User: The target is a ricin B lectin domain-containing protein from Actinosynnema sp. ALI-1.44, possibly just one domain of it, and the binder is a nanobody.

Target sequence: MADDREVVENGVRGLCLDNSNEKVGDTKQIRVQVWGCHGNDNQRWDLDRDTGEIKQGDLCLDGFSKREGGDVVLWPCNGKEHQKWWRDGKRFRNGANHELCLDADARADVGNGTRVQLYWCRGDDHANQLWFVHDLD

Starting nanobody: QVQLQESGGGLVQAGGSLRLSCAASGTTVSRYQTGWYRQAPGKQREWVAGIFPSGSTGYADFVKGRFTISRDNAKNTVFLQMNSLKPEDTAVYYCNRHDWRSGDPSGPWGKGTQVTVSS

A model of the two together, with the target as the first chain:
Amino acid sequence: MADDREVVENGVRGLCLDNSNEKVGDTKQIRVQVWGCHGNDNQRWDLDRDTGEIKQGDLCLDGFSKREGGDVVLWPCNGKEHQKWWRDGKRFRNGANHELCLDADARADVGNGTRVQLYWCRGDDHANQLWFVHDLD
Amino acid sequence: QVQLQESGGGLVQAGGSLRLSCAASGTTVSRYQTGWYRQAPGKQREWVAGIFPSGSTGYADFVKGRFTISRDNAKNTVFLQMNSLKPEDTAVYYCNRHDWRSGDPSGPWGKGTQVTVSS
Repeated sequence: MADDREVVENGVRGLCLDNSNEKVGDTKQIRVQVWGCHGNDNQRWDLDRDTGEIKQGDLCLDGFSKREGGDVVLWPCNGKEHQKWWRDGKRFRNGANHELCLDADARADVGNGTRVQLYWCRGDDHANQLWFVHDLD
Repeated sequence: QVQLQESGGGLVQAGGSLRLSCAASGTTVSRYQTGWYRQAPGKQREWVAGIFPSGSTGYADFVKGRFTISRDNAKNTVFLQMNSLKPEDTAVYYCNRHDWRSGDPSGPWGKGTQVTVSS
């Protein structure tokens, strides 16, 4: 009936967590980005508060690299720590290294297609690491 | 009002063990992620361990299998079993929780419980 999936808006307003549907280089990992919020399926996420997984179907948001500056990707859910996200205020800390947060790469202006990465967690004044969960209706 | 109260700290020699408790009132501890944090003088508070409603757990790298987080739903309490303690573990330990979806905090941090590990 109702779509229980959520939109995850970045603190750089008007941009949402977005499955790009594009592979990372020669890998099978799917690139994750921010993009203008539109609420289509590639911006709708199953937020599993019981496990800390952020999912689309059987794919999980994945911080496999475990290092600052590493890509966050979509990968089949495997129950590992790097696919679990610890909620700390408006930040999501990665379960494999809780000093690293879900981060829209702010080396340039954050906008459509900006990559989503792991980066050292900052304070509330770093909007690119803040994430707001919404229903689109 | 949600309240989380830490207890079980103390003075212990290196290699020893302590069990910390995080007793909750005004909330059901199993419905939220609960975390243990610590803060040494002059340092920022850092995450130590967490437990999700599902029972899944996570640990900071510096734990290295020495600490175990657990939950007793009947007592509405989360525990941190601390083994093989090192002087570097000396800190005030806090527990806290967040509503995972909204990220809204449980409120102000509690007083914490002091853990002091001597050589």

Where does it sit?

Reply: It is modelled against the target's strand residues W85, W86 and R87 and the neighboring R49–T51 loop, a site mixing aromatic and charged side chains. Numbering is sequential along each chain, with no antibody scheme. All structures and binding effects here are computed and would need testing in the laboratory.

User: With the starting nanobody as the template, what does G58T in CDR2 do?

Reply: Predicted affinity stays about level. Glycine grazes target E81, and threonine also brushes target W86 and H98, while binder W100 loses contact with target I54. The template keeps G58.

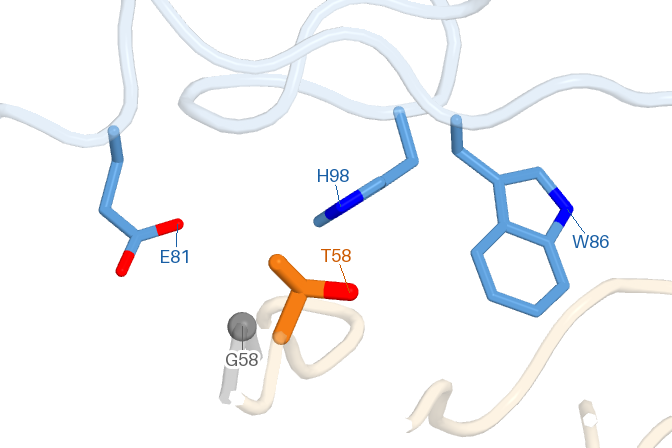
G58T beside target E81, W86 and H98, with the old side chain gray, the new one orange and target residues blue. Here and below, any dashes link polar atoms that lie close in one sampled model; only those that persist from model to model count as bonds in the text.

User: And R101Y in CDR3?

Reply: There is little change in predicted affinity. Arginine forms a salt bridge with target E6 but lies near the like-charged R49. Tyrosine rests against target L47 and R49 and hydrogen-bonds to L47's backbone, which may offset the lost bridge. R101 stays.

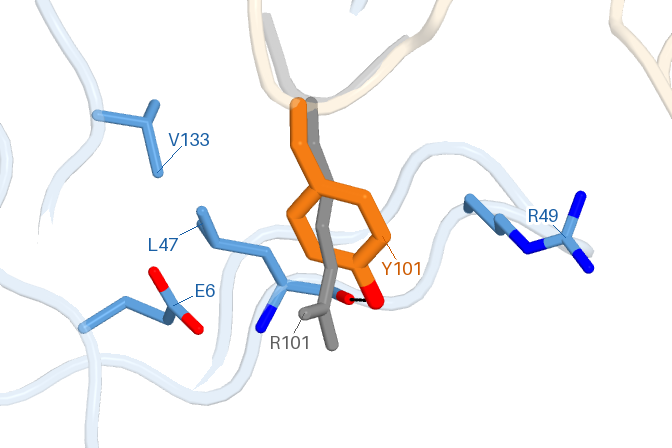
R101Y with target E6, L47, R49 and V133.

User: What about G50W in CDR2?

Reply: Predicted affinity falls sharply. Glycine just reaches target W86, and the tryptophan variant cannot be placed reliably. There may be no room for its large rings.

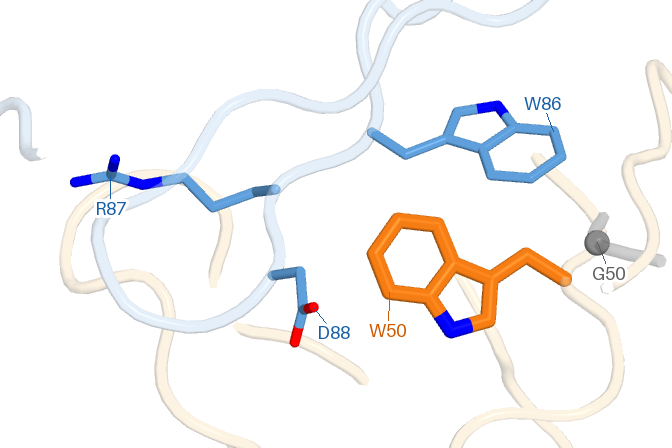
G50W with target W86, R87 and D88.

User: How does S54H, also in CDR2, fare?

Reply: It makes predicted affinity fall. Both serine's side chain and its backbone hydrogen-bond to the backbone of target D50. Histidine still touches D50 but loses that bonding, which probably outweighs a new contact between binder W47 and target R93.

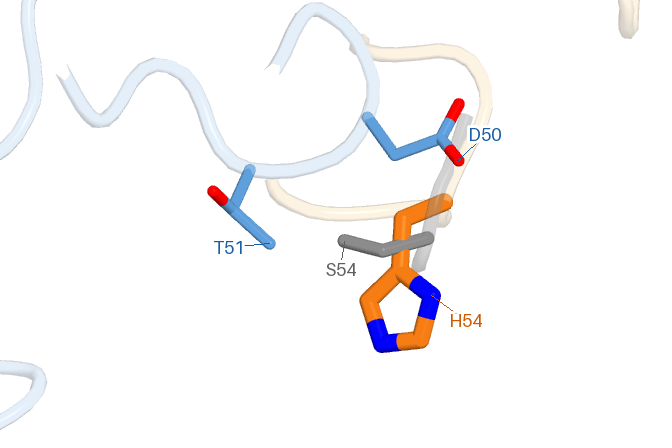
S54H with target D50 and T51.

User: What happens with Q33W in CDR1?

Reply: Predicted affinity falls. Glutamine lies against target W86 and R87 and hydrogen-bonds to R87's backbone. Tryptophan gives no dependable pose, so bulk or loss of that bond are only possible explanations.

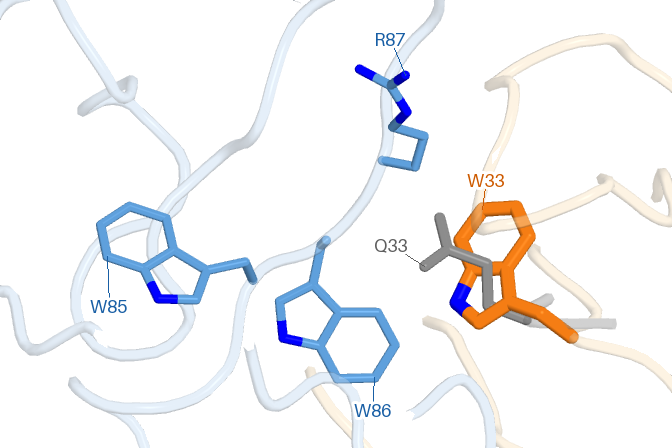
Q33W with target W85, W86 and R87.

User: And G50N?

Reply: Predicted affinity falls, though less than with tryptophan. Glycine's light touch on target W86 gives way to an uncertain binding arrangement, suggesting that even a modest polar side chain fits poorly.

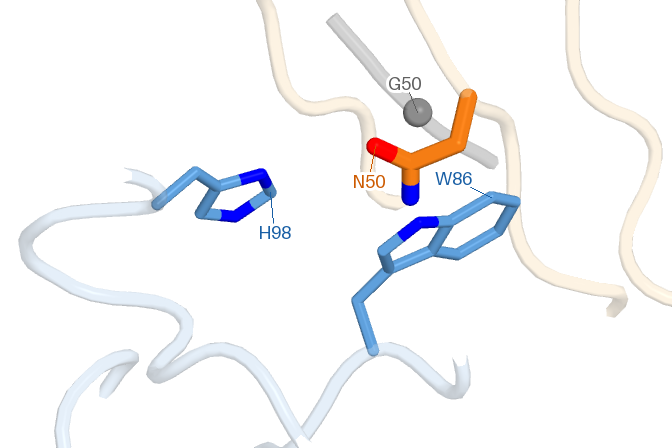
G50N with target W86 and H98.

User: What does Q33M do?

Reply: Predicted affinity falls steeply, and the pose is unreliable. Methionine resembles glutamine in size but lacks its amide, so the hydrogen bond to target R87 may matter more than filling the space.

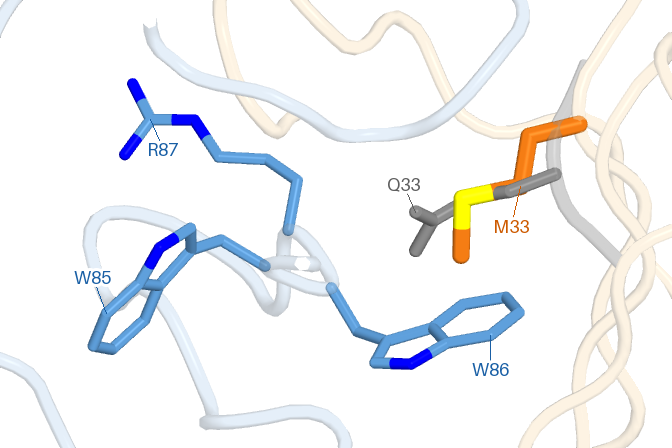
Q33M with target W85, W86 and R87.

User: What about the binder's H98Q, in CDR3?

Reply: Predicted affinity is essentially unchanged. Histidine skims target R87, D88 and G89, whereas glutamine leans on R87, and binder R101 gains contact with target V133. The template keeps histidine.

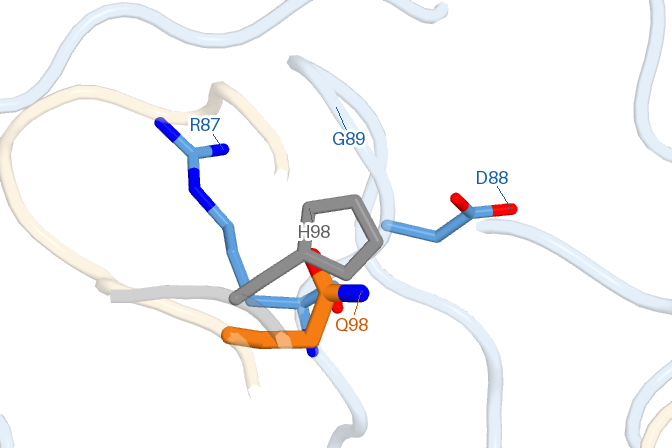
Binder H98Q with target R87, D88 and G89.

User: And S102T in CDR3?

Reply: Predicted affinity holds steady. Both residues hydrogen-bond to target R87 and K90 through their own backbone, which an added methyl need not disturb. Binder R101 again reaches target V133, but the change is not kept.

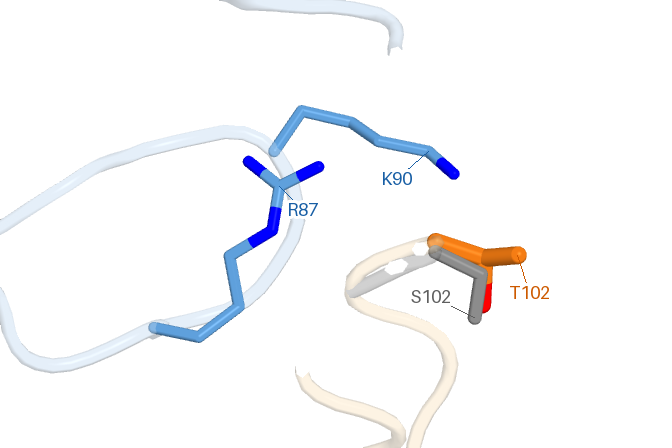
S102T with target R87 and K90.

User: How does Y59G in CDR2 compare?

Reply: It leaves predicted affinity about the same. Tyrosine only grazes target G95, and glycine makes a backbone hydrogen bond to target H98. The ring seems to contribute little in this template, which stays as it is.

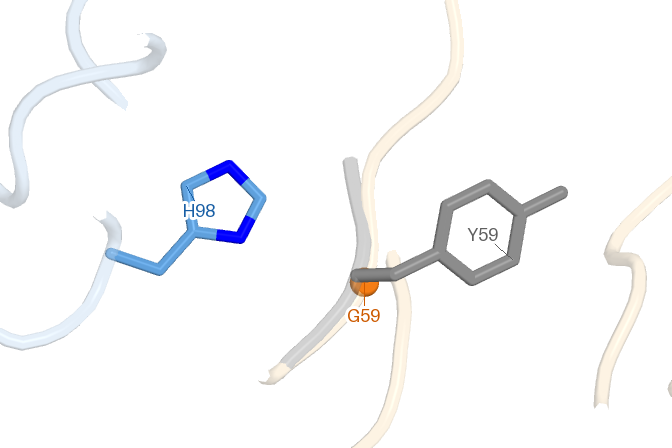
Y59G near target H98, with the old binder overlaid on the new pose.

User: What about G50I?

Reply: Predicted affinity falls. Like glycine, isoleucine only brushes target W86. Binder D61 moves near the like-charged target E99, while binder R101 moves away from target R49, so the contacts give no clear explanation. All three replacements fare worse than glycine, suggesting a need for its small size or flexibility.

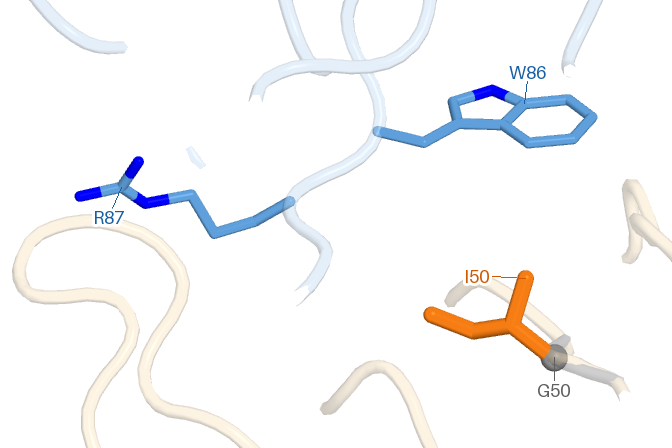
G50I near target W86 and R87, with the old binder overlaid on the new pose.

User: And Q33L?

Reply: There is a large fall in predicted affinity, with no trustworthy pose. Leucine could in principle lie against target W86, but its side chain cannot reproduce glutamine's hydrogen bond to R87.

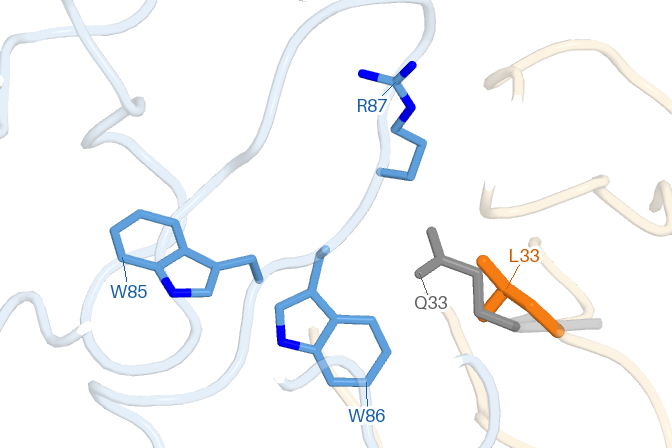
Q33L with target W85, W86 and R87.

User: What does Q33T give?

Reply: Predicted affinity again falls sharply, and the placement is uncertain. Threonine is polar but probably too short to reach target R87's backbone. Together, these variants suggest that position 33 needs both glutamine's reach and its amide.

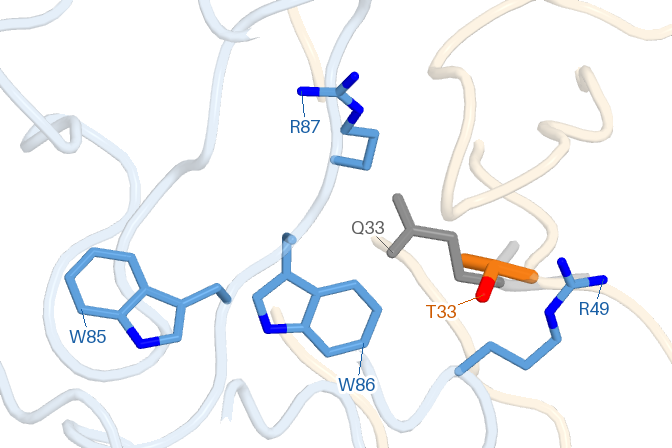
Q33T with target R49, W85, W86 and R87.

User: What happens with D104E in CDR3?

Reply: Predicted affinity hardly moves. Aspartate forms a salt bridge with target K90, while the longer glutamate finds no lasting partner. That bridge appears dispensable, although the template keeps D104.

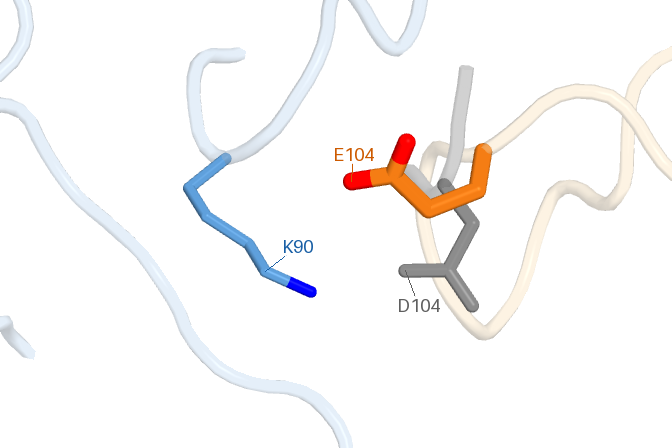
D104E with target K90.

User: And F52N in CDR2?

Reply: Predicted affinity rises, and this variant becomes the template. Phenylalanine lies against target T51, G52, K84 and W86. Asparagine keeps the W86 contact and hydrogen-bonds to the backbones of target D50 and T51, so an amide seems to suit this loop better than a ring.

Elsewhere, binder W47 gains contact with target D88 and R93, and binder D61's backbone bonds to target E99, while binder S102 loses its bond to target K90. These shifts may also contribute.

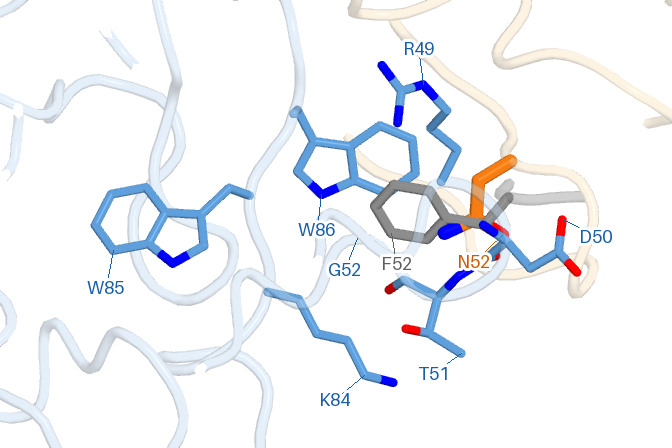
F52N with target D50, T51, G52, K84 and W86.

User: What does the binder's H98A do in this template?

Reply: Predicted affinity rises, so A98 joins N52 in the template. Histidine here touches target R87 and hydrogen-bonds to G89's backbone, and alanine keeps only the R87 contact. Binder Q33, D99 and W100 also lose interactions with target R87, R49 and W85, respectively. These losses do not explain the gain, though a smaller side chain may ease crowding.

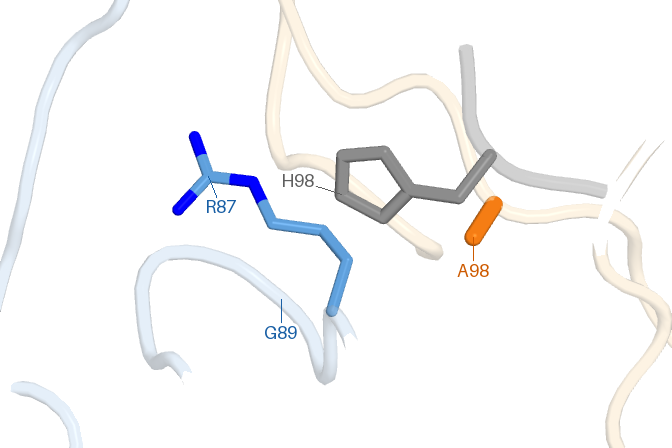
Binder H98A with target R87 and G89.

User: And A98W?

Reply: Predicted affinity falls, so alanine stays. Tryptophan extends the contact from target R87 to D88 and G89, and binder Y37 and S102 gain hydrogen bonds to target D88 and K90. However, binder S54 loses its backbone pairing with target D50, and binder R101 loses a salt bridge to target D135. The bulk may shift the nanobody at the expense of more useful interactions.

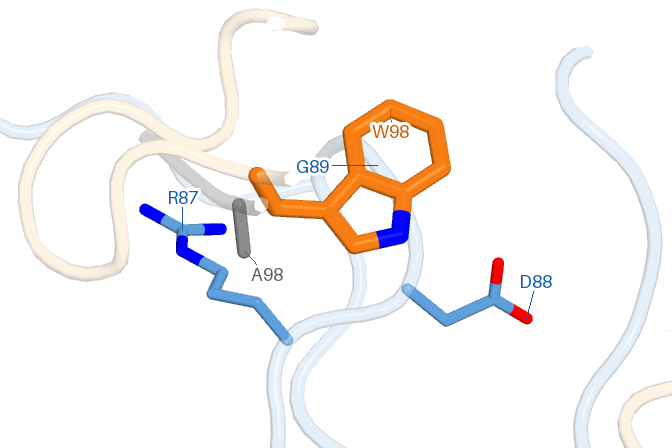
A98W with target R87, D88 and G89.

User: What about S102A?

Reply: Predicted affinity rises, and the template takes the change. Serine by now only skims target R87 and K90, whereas alanine rests against target H134 and hydrogen-bonds through its backbone to target E6. Binder Y32, Q33 and W47 gain contact with target R49, R87 and W86, respectively.

In exchange, binder W100 loses its backbone bond to target R87, and binder R101 loses target H134 and D135. Since threonine was neutral in the earlier template, removing the hydroxyl may be what lets CDR3 settle differently.

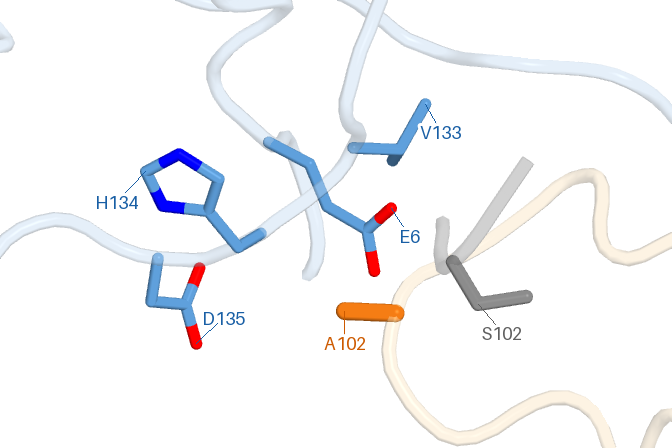
S102A near target E6, V133, H134 and D135, with the old binder overlaid on the new pose.

User: Which design is best overall?

Reply: The one carrying F52N, H98A and S102A. Its predicted affinity is far above that of the starting nanobody, and its interface is modelled with confidence.

Final nanobody: QVQLQESGGGLVQAGGSLRLSCAASGTTVSRYQTGWYRQAPGKQREWVAGINPSGSTGYADFVKGRFTISRDNAKNTVFLQMNSLKPEDTAVYYCNRADWRAGDPSGPWGKGTQVTVSS

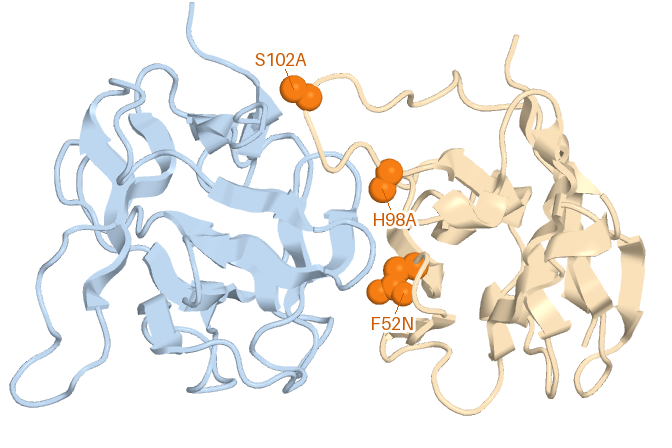
The final complex, with the target pale blue, the binder pale orange and side chains that differ from the start as orange spheres.

User: What does this target want from a binder?

Reply: The predictions favor polar side chains that reach its backbone: glutamine at binder position 33 for target R87, and asparagine at 52 and serine at 54 for the target's D50 loop.

Two binder tryptophans supply broad contact, although neither is varied here. W100 nestles among target L47, R49, I54, W85, R87 and F92, and W47 lies against target W86, D88, R93 and H98. Charged residues look more negotiable, since R101Y and D104E each give up a salt bridge with little predicted effect in the starting template.

The predictions also favor small residues at three binder positions: glycine at 50 and alanine at 98 and 102. They argue against adding a side chain at 50, replacing Q33, or putting histidine at 54 or tryptophan at 98.